# Side-chain replacements in a nanobody modelled against C-C motif chemokine 17-like

Target, C-C motif chemokine 17-like from Unidentata: MASLKTTLLMALILAVFYQQIEATCVTCPKECCFDVKKGLPIPRRNLDFYYKTSSECHLKAVVLVNKKGIPICANPQMSWVKKAMTVLPHKMNSS

Starting nanobody, numbered sequentially rather than by an antibody scheme: QVQLQESGGGLVQPGGSLRLSCAASGSFDFIIREGWYRQAPGKQREQVATISSSGYTEYADSVKGRFTISRDNAKNTVYLQMNSLKPEDTAVYYCNALYVTRSGRSYDSWGQGTQVTVSS

The predicted pose of the binder on its target:
Amino acid sequence: MASLKTTLLMALILAVFYQQIEATCVTCPKECCFDVKKGLPIPRRNLDFYYKTSSECHLKAVVLVNKKGIPICANPQMSWVKKAMTVLPHKMNSS
Amino acid sequence: QVQLQESGGGLVQPGGSLRLSCAASGSFDFIIREGWYRQAPGKQREQVATISSSGYTEYADSVKGRFTISRDNAKNTVYLQMNSLKPEDTAVYYCNALYVTRSGRSYDSWGQGTQVTVSS
Repeated sequence: MASLKTTLLMALILAVFYQQIEATCVTCPKECCFDVKKGLPIPRRNLDFYYKTSSECHLKAVVLVNKKGIPICANPQMSWVKKAMTVLPHKMNSS
Repeated sequence: QVQLQESGGGLVQPGGSLRLSCAASGSFDFIIREGWYRQAPGKQREQVATISSSGYTEYADSVKGRFTISRDNAKNTVYLQMNSLKPEDTAVYYCNALYVTRSGRSYDSWGQGTQVTVSS
């Protein structure tokens, strides 16, 4: 019983150190999508291009980048997203 | 990784001008957005100007009409032209880039900062 509590404490300490390292990085990851946009479609004229998230990401999303340069995670199964992808440039990655 | 190098800071009198440069080097697939931020002593870092890959620009209200952000894609360099400088523009100025690697991962990269001091 004492070893289980010690193991949990060590795991929490490691998690805190891991967060500390990311908080001080010069180049910080902005990685996978964890959720997708809800609500009304974004007008296609407000979008610039799209790219697909890494194949390593759990959530298979597309990233729609608006004209202001703001990335927006979107569900590629939504009809409005599919339509946007037919007219927007696809920024290719080679992975 | 992308490395960002700022230059062009310095000491200038009120009403003067400076041009900051931020050169990007390293490996990336494409850049989503770039920008300039500043931090004065005892204050939080604030956005000054941003430019998207499509050329859309945004400015903080305090610098509109005085500062202009621009990009030279051939040199992978972003500029901040600062005109009509005021003492309250005194800060360390940092450049920032949001970019995507060939694996499809995105990252923020920051420069080391360049000091701008406006005093009479």

All structures and binding effects described here are computed predictions, not experimental measurements.

(1) With I32W/S106Y, predicted affinity falls sharply from that of the starting design, which remains the baseline. In the baseline, CDR1 Ile32 packs against target Tyr51, Val65 and Gly69, while CDR3 Ser106 hydrogen-bonds to the backbone of target Lys30. The mutant has no reliable pose. Either large aromatic ring may crowd its site.

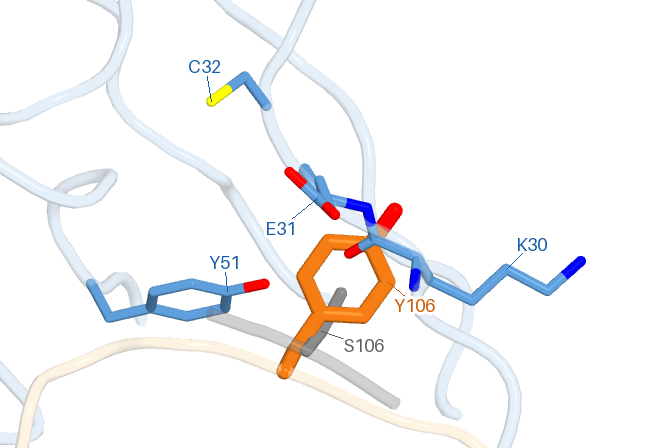
S106Y near target Lys30, Glu31 and Tyr51, with the mutant laid onto the earlier pose (old side chain gray, new orange, target residues blue). Throughout, dashed lines are the polar contacts of just the one model drawn; a bond that most other predictions lack is treated as absent in the text.

(2) D29E/T101R leaves predicted affinity about level and is not kept. CDR1 position 29 only grazes target Met92, and CDR3 position 101 target Asn93, before and after. Such marginal contacts may explain why longer, charged side chains matter little. Binder Arg33 also loses its packing on target Gly69.

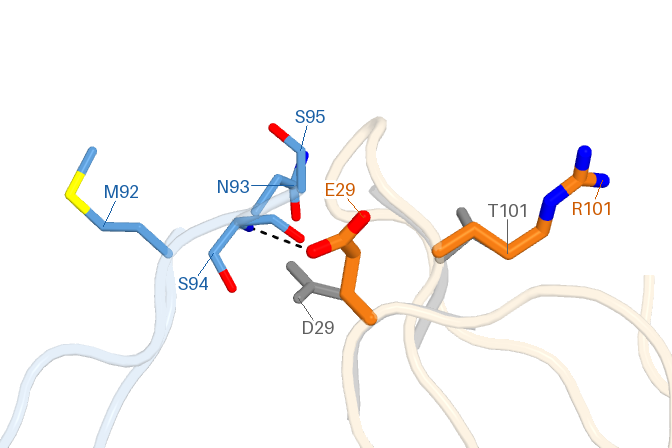
D29E/T101R beside target residues Met92 to Ser95.

(3) R105N/S106G is comparable to the baseline by the score and is not adopted. CDR3 Arg105 gives up salt bridges with target Glu31 and Glu56, and binder Asp108 loses one with target Lys30. Gly106 shifts the backbone hydrogen bonding from target Lys30 to Glu31, while binder Asp29 gains contacts with target Asn93 and Ser94. The gains may offset the losses.

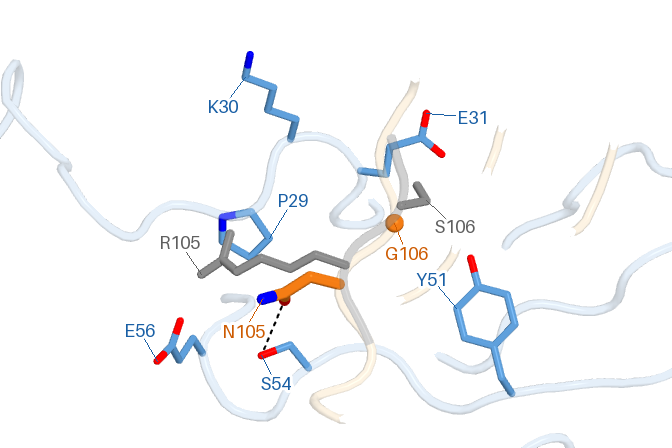
R105N/S106G with target Lys30, Glu31, Ser54 and Glu56.

(4) Predicted affinity decreases with F30V/I32L, so the baseline stands. CDR1 Phe30 ordinarily lies against target Phe49, Tyr51 and Lys91, and binder Ile32 shares Tyr51. Valine removes the ring and leucine moves a branch point, which could spoil the fit to this patch, but the mutant's pose is too uncertain to tell.

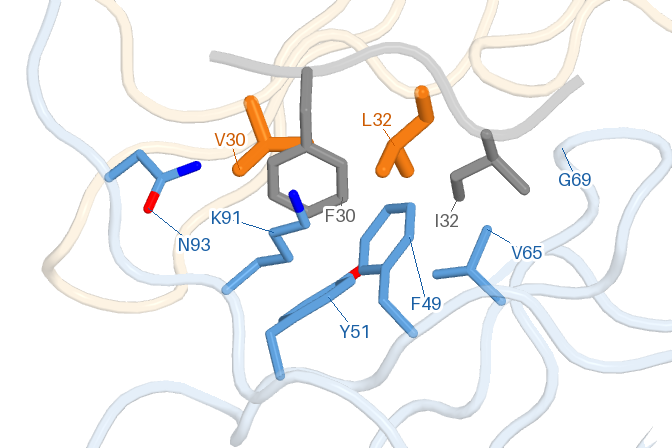
F30V/I32L near target Phe49, Tyr51, Val65 and Lys91.

(5) Y56N/S106F is inferior by the score and is discarded. It removes the ring of CDR2 Tyr56, which rests on target Lys67 and Lys68, and puts a ring in place of the small, hydrogen-bonding Ser106. No dependable pose emerges. Lost packing on the lysine chains and crowding at binder position 106 are both plausible.

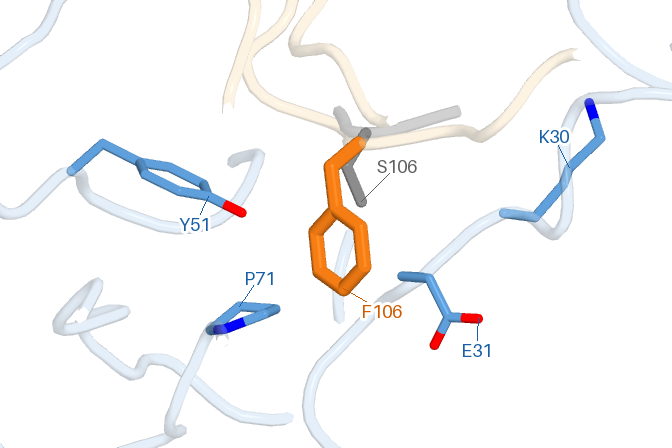
S106F near target Lys30, Glu31, Tyr51 and Pro71.

(6) For F30Y/R102I, predicted affinity falls and the baseline is unchanged. Tyrosine adds a hydroxyl to the binder ring that packs against target Phe49, Tyr51 and Lys91, while CDR3 Arg102 had only brushed target Asn93 to Ser95. Phe30's closer involvement makes its replacement the likelier cause, although the mutant cannot be placed reliably.

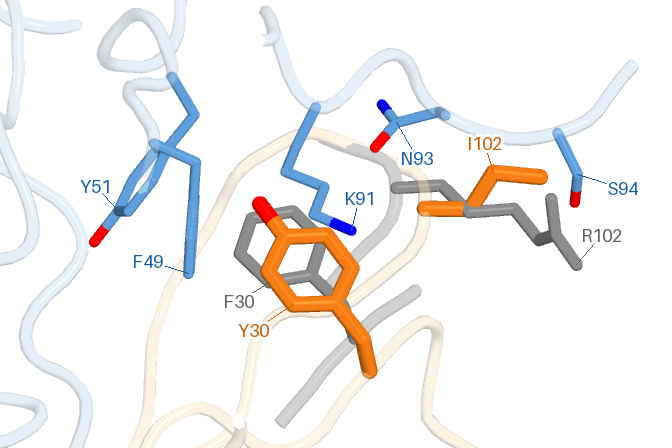
F30Y/R102I with target Phe49, Tyr51, Lys91 and Asn93.

(7) D29A/S106L raises predicted affinity greatly and becomes the baseline. Ala29 packs against target Asn93, which the aspartate hardly reached. Leu106 trades the serine's hydrogen bonds to target Lys30 for packing on Glu31 and Pro71. Binder Ile32 loses target Tyr51, binder Leu98 loses target Lys30, and the salt bridge from binder Glu58 to target Lys68 disappears. The new nonpolar contacts apparently outweigh these losses, though neither replacement can be credited alone.

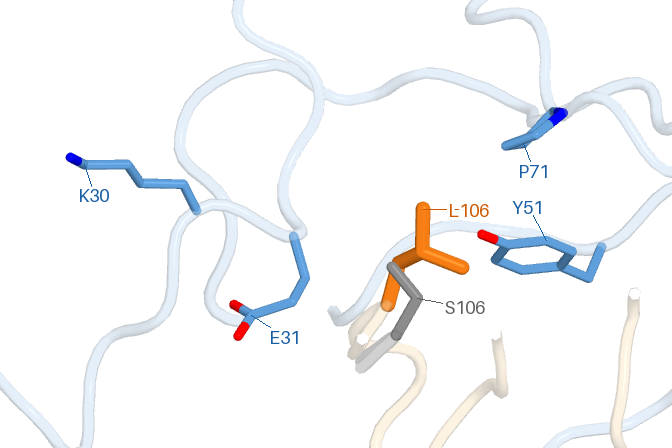
S106L among target Lys30, Glu31, Tyr51 and Pro71.

(8) F30L/L98M is far inferior by the score and is dropped. In CDR3, Met98 packs on target Pro71 as leucine did. Leu30 still meets target Phe49 and Lys91 but no longer Tyr51, which suggests that a smaller aliphatic side chain cannot cover the patch spanned by phenylalanine.

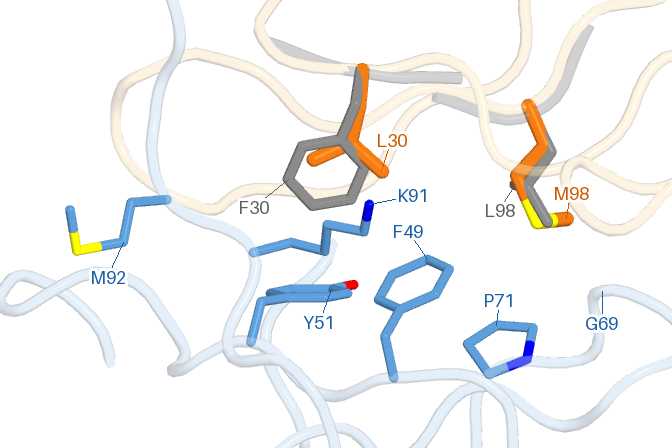
F30L/L98M with target Phe49, Tyr51, Pro71 and Lys91.

(9) Predicted affinity decreases steeply with S103L/L106H, and the baseline holds. CDR3 position 103 keeps its backbone hydrogen bond to target Ser54. His106 hydrogen-bonds to target Tyr51 and the Lys30 backbone and packs on Lys30 and Glu31, but leaves Pro71. The added polar bonds may be poor compensation for leucine's hydrophobic contact.

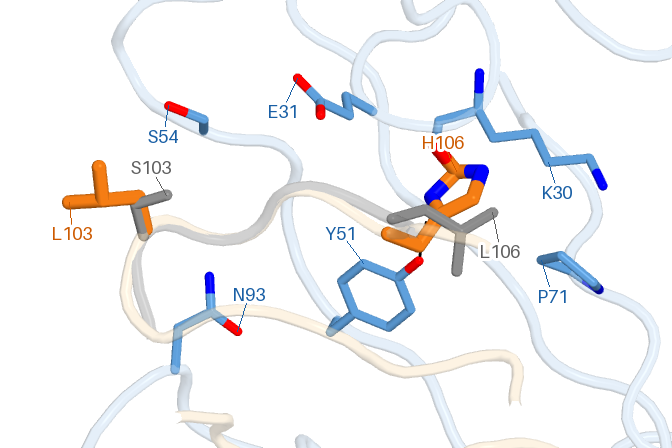
S103L/L106H near target Lys30, Tyr51, Ser54 and Pro71.

(10) With T101D/G104L, predicted affinity rises, and both replacements are carried forward. CDR3 Gly104 offered only a backbone hydrogen bond to target Ser54, whereas Leu104 packs against target Ser54, Met92 and Asn93. Asp101 has no persistent target contact, and the threonine had very little. The added packing is the likelier explanation, although it is not tested separately.

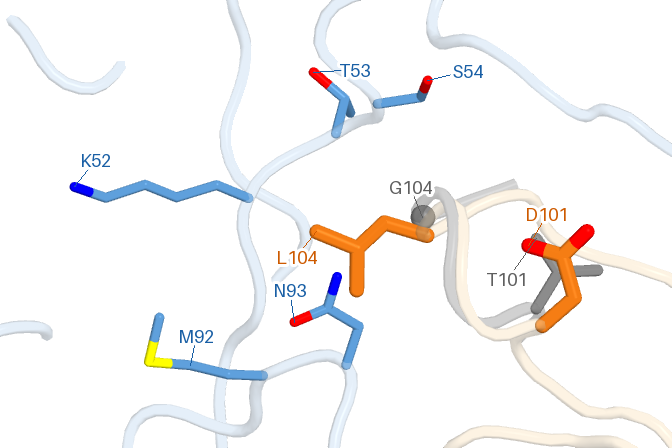
T101D/G104L beside target Ser54, Met92 and Asn93.

(11) F30L/S53A lowers predicted affinity substantially and is not retained. Besides losing the Phe30 ring, the binder loses the hydroxyl of CDR2 Ser53, which hydrogen-bonds to target Asp48 in the starting design. Either loss could loosen the hold on this target strand, but the modelled pose is unreliable.

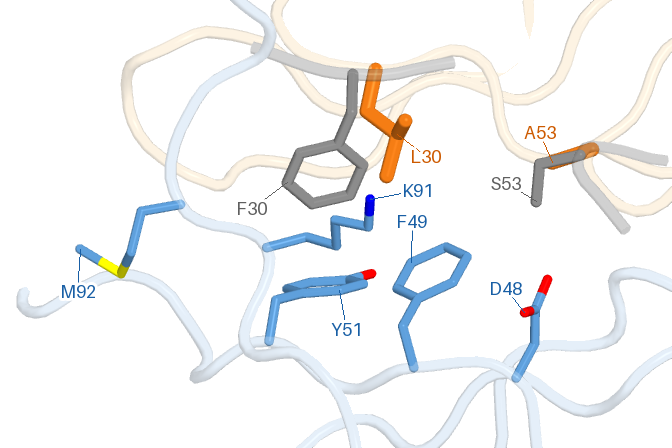
F30L/S53A near target Asp48, Phe49, Tyr51 and Lys91.

(12) Y56D/D108L is much inferior by the score, leaving the baseline in place. Binder Tyr56 packs on target Lys68, while CDR3 Asp108 by now has no lasting target contact. Aspartate could in principle pair with the lysine, but no trustworthy pose results. The ring's packing may matter more here than complementary charge.

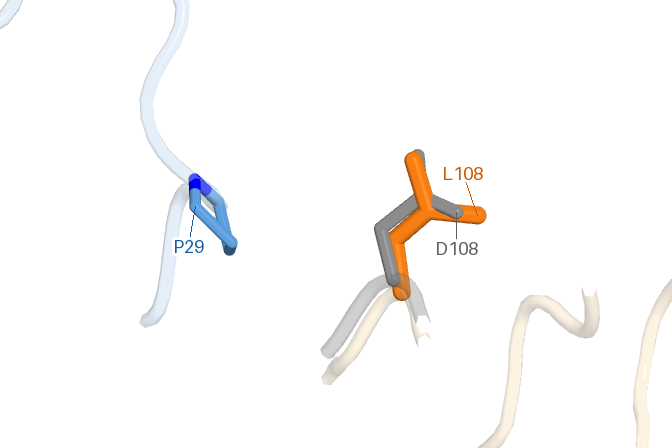
D108L near target Pro29, with the mutant laid onto the earlier pose.

(13) For S103Y/L104Y, predicted affinity decreases and the mutant is set aside. Tyr103 lacks the serine's backbone hydrogen bond to target Ser54. Tyr104 packs on target Tyr51 and Met92 and hydrogen-bonds to the Asn93 backbone, but gives up leucine's packing on Ser54 and Asn93. Binder Arg33 gains packing on target Gly69, while binder Arg102 loses a backbone hydrogen bond to target Asn93. Adjacent rings may displace this stretch of CDR3.

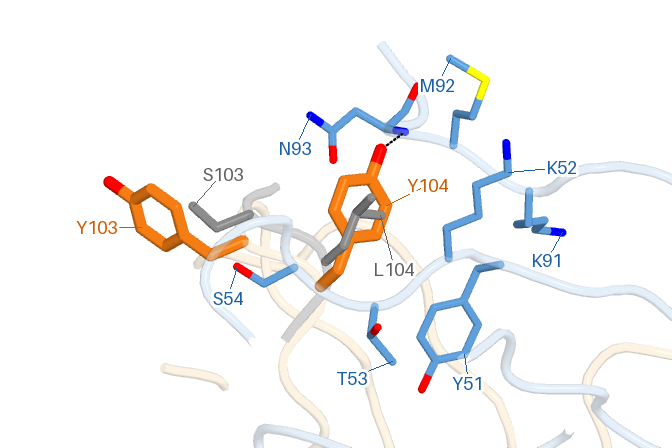
S103Y/L104Y with target Tyr51, Ser54, Met92 and Asn93.

(14) A29N/F30L brings a large fall in predicted affinity and is not kept. Asn29 preserves the packing on target Asn93 and adds hydrogen bonds to Met92 and Ser94. However, Leu30 again misses target Tyr51, and binder Leu104 loses target Asn93. The resemblance to mutant 8 points to the missing phenylalanine, which the new hydrogen bonds apparently cannot make up for.

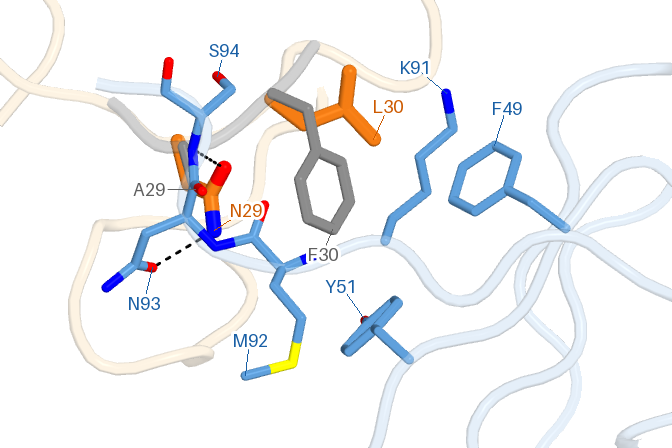
A29N/F30L near target Phe49, Tyr51, Met92 and Ser94.

(15) S52A/Y107I is superior by the score and takes over as the baseline. CDR2 Ala52 still packs on target Lys68, without the serine's hydrogen bond to the Lys67 backbone. CDR3 Tyr107 was only skimming target Pro29, whereas Ile107 packs against target Glu31. A compact branched side chain may fit there better, though the two replacements are not separated.

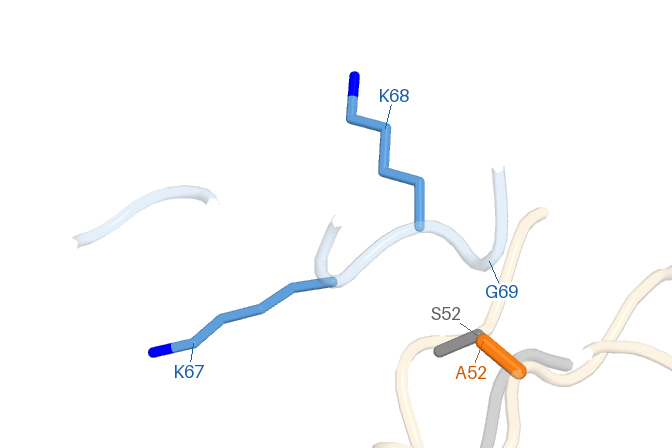
S52A beside target Lys67, Lys68 and Gly69.

(16) Predicted affinity falls with Y56I/L106R, so the baseline is retained. Ile56 packs on target Lys67 instead of Lys68, which binder Glu58 now engages through packing and a salt bridge. Arg106 keeps target Pro71 and hydrogen-bonds to Tyr51, but loses leucine's packing on Pro29 and its backbone hydrogen bond with Glu31. Binder Ile32 also leaves target Val65. Again, polar gains seem not to repay lost packing.

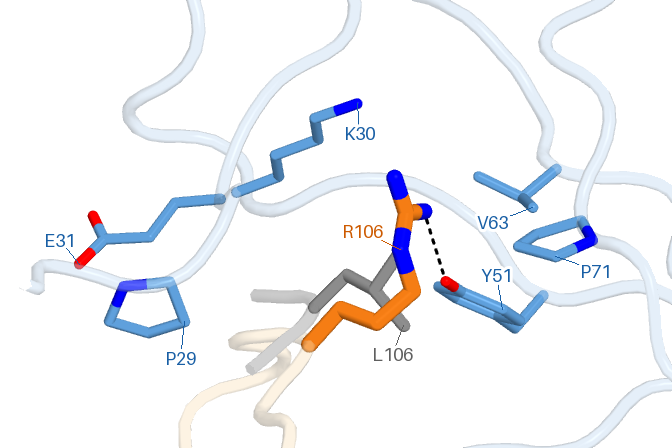
L106R among target Pro29, Glu31, Tyr51 and Pro71.

(17) With A29D/L106G, predicted affinity decreases markedly and the baseline stays. Asp29 loses alanine's packing on target Asn93 and merely grazes nearby residues. Gly106 loses the packing on target Pro29 and Pro71 and the backbone hydrogen bond with Glu31. Changing the same two positions as mutant 7 supports their joint importance without distinguishing them.

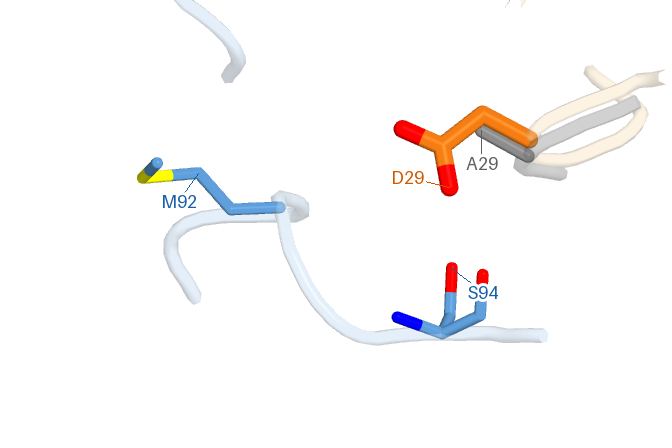
A29D near target Met92 and Ser94, with the earlier binder laid onto the new pose.

The best design is mutant 15, which carries D29A/S52A/T101D/G104L/S106L/Y107I. Its modelled interface is confident, and its predicted affinity is far above that of the starting design.

Final sequence: QVQLQESGGGLVQPGGSLRLSCAASGSFAFIIREGWYRQAPGKQREQVATIASSGYTEYADSVKGRFTISRDNAKNTVYLQMNSLKPEDTAVYYCNALYVDRSLRLIDSWGQGTQVTVSS

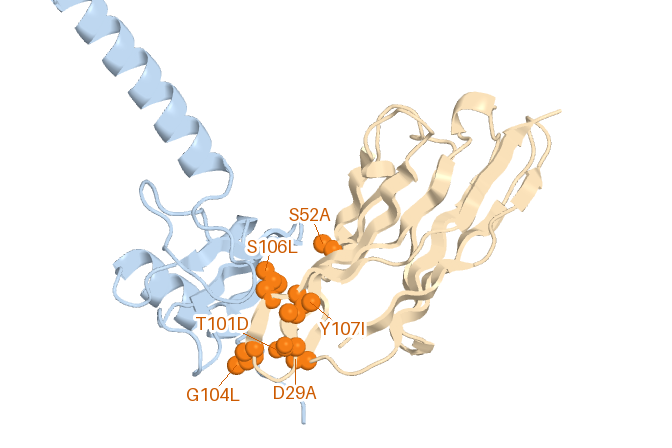
The final complex, with the target pale blue, the binder pale orange and side chains that differ from the start as orange spheres.

Against this target, the predictions favor close packing by moderately sized nonpolar side chains, although every replacement was made in a pair and single-position preferences are inferred. In CDR1, they favor Phe30 across target Phe49, Tyr51 and Lys91, with Ala29 on target Asn93 and Ile32 on target Val65 and Gly69. In CDR2, they favor the Tyr56 ring on target Lys68, with alanine tolerated at binder position 52. In CDR3, they favor Leu104 on target Ser54 and Asn93, Leu106 on target Pro29 and Pro71, and Ile107 on target Glu31.

Binder Leu98 and Val100 add packing on target Pro71 and Tyr51, respectively. Polar support comes from binder Arg33 and Ser54 bonding to the target backbone at Gly69 and Lys67, from the CDR3 backbone, and from binder Arg105 pairing with target Glu31 and Glu56, though one mutant lost those salt bridges without a net penalty.

The predictions disfavor replacing binder Phe30, Ile32 or Tyr56, placing bulky residues at position 103, and putting a ring or arginine at position 106 or trimming its leucine to glycine. They also weigh against trading established packing for extra hydrogen bonds or salt bridges.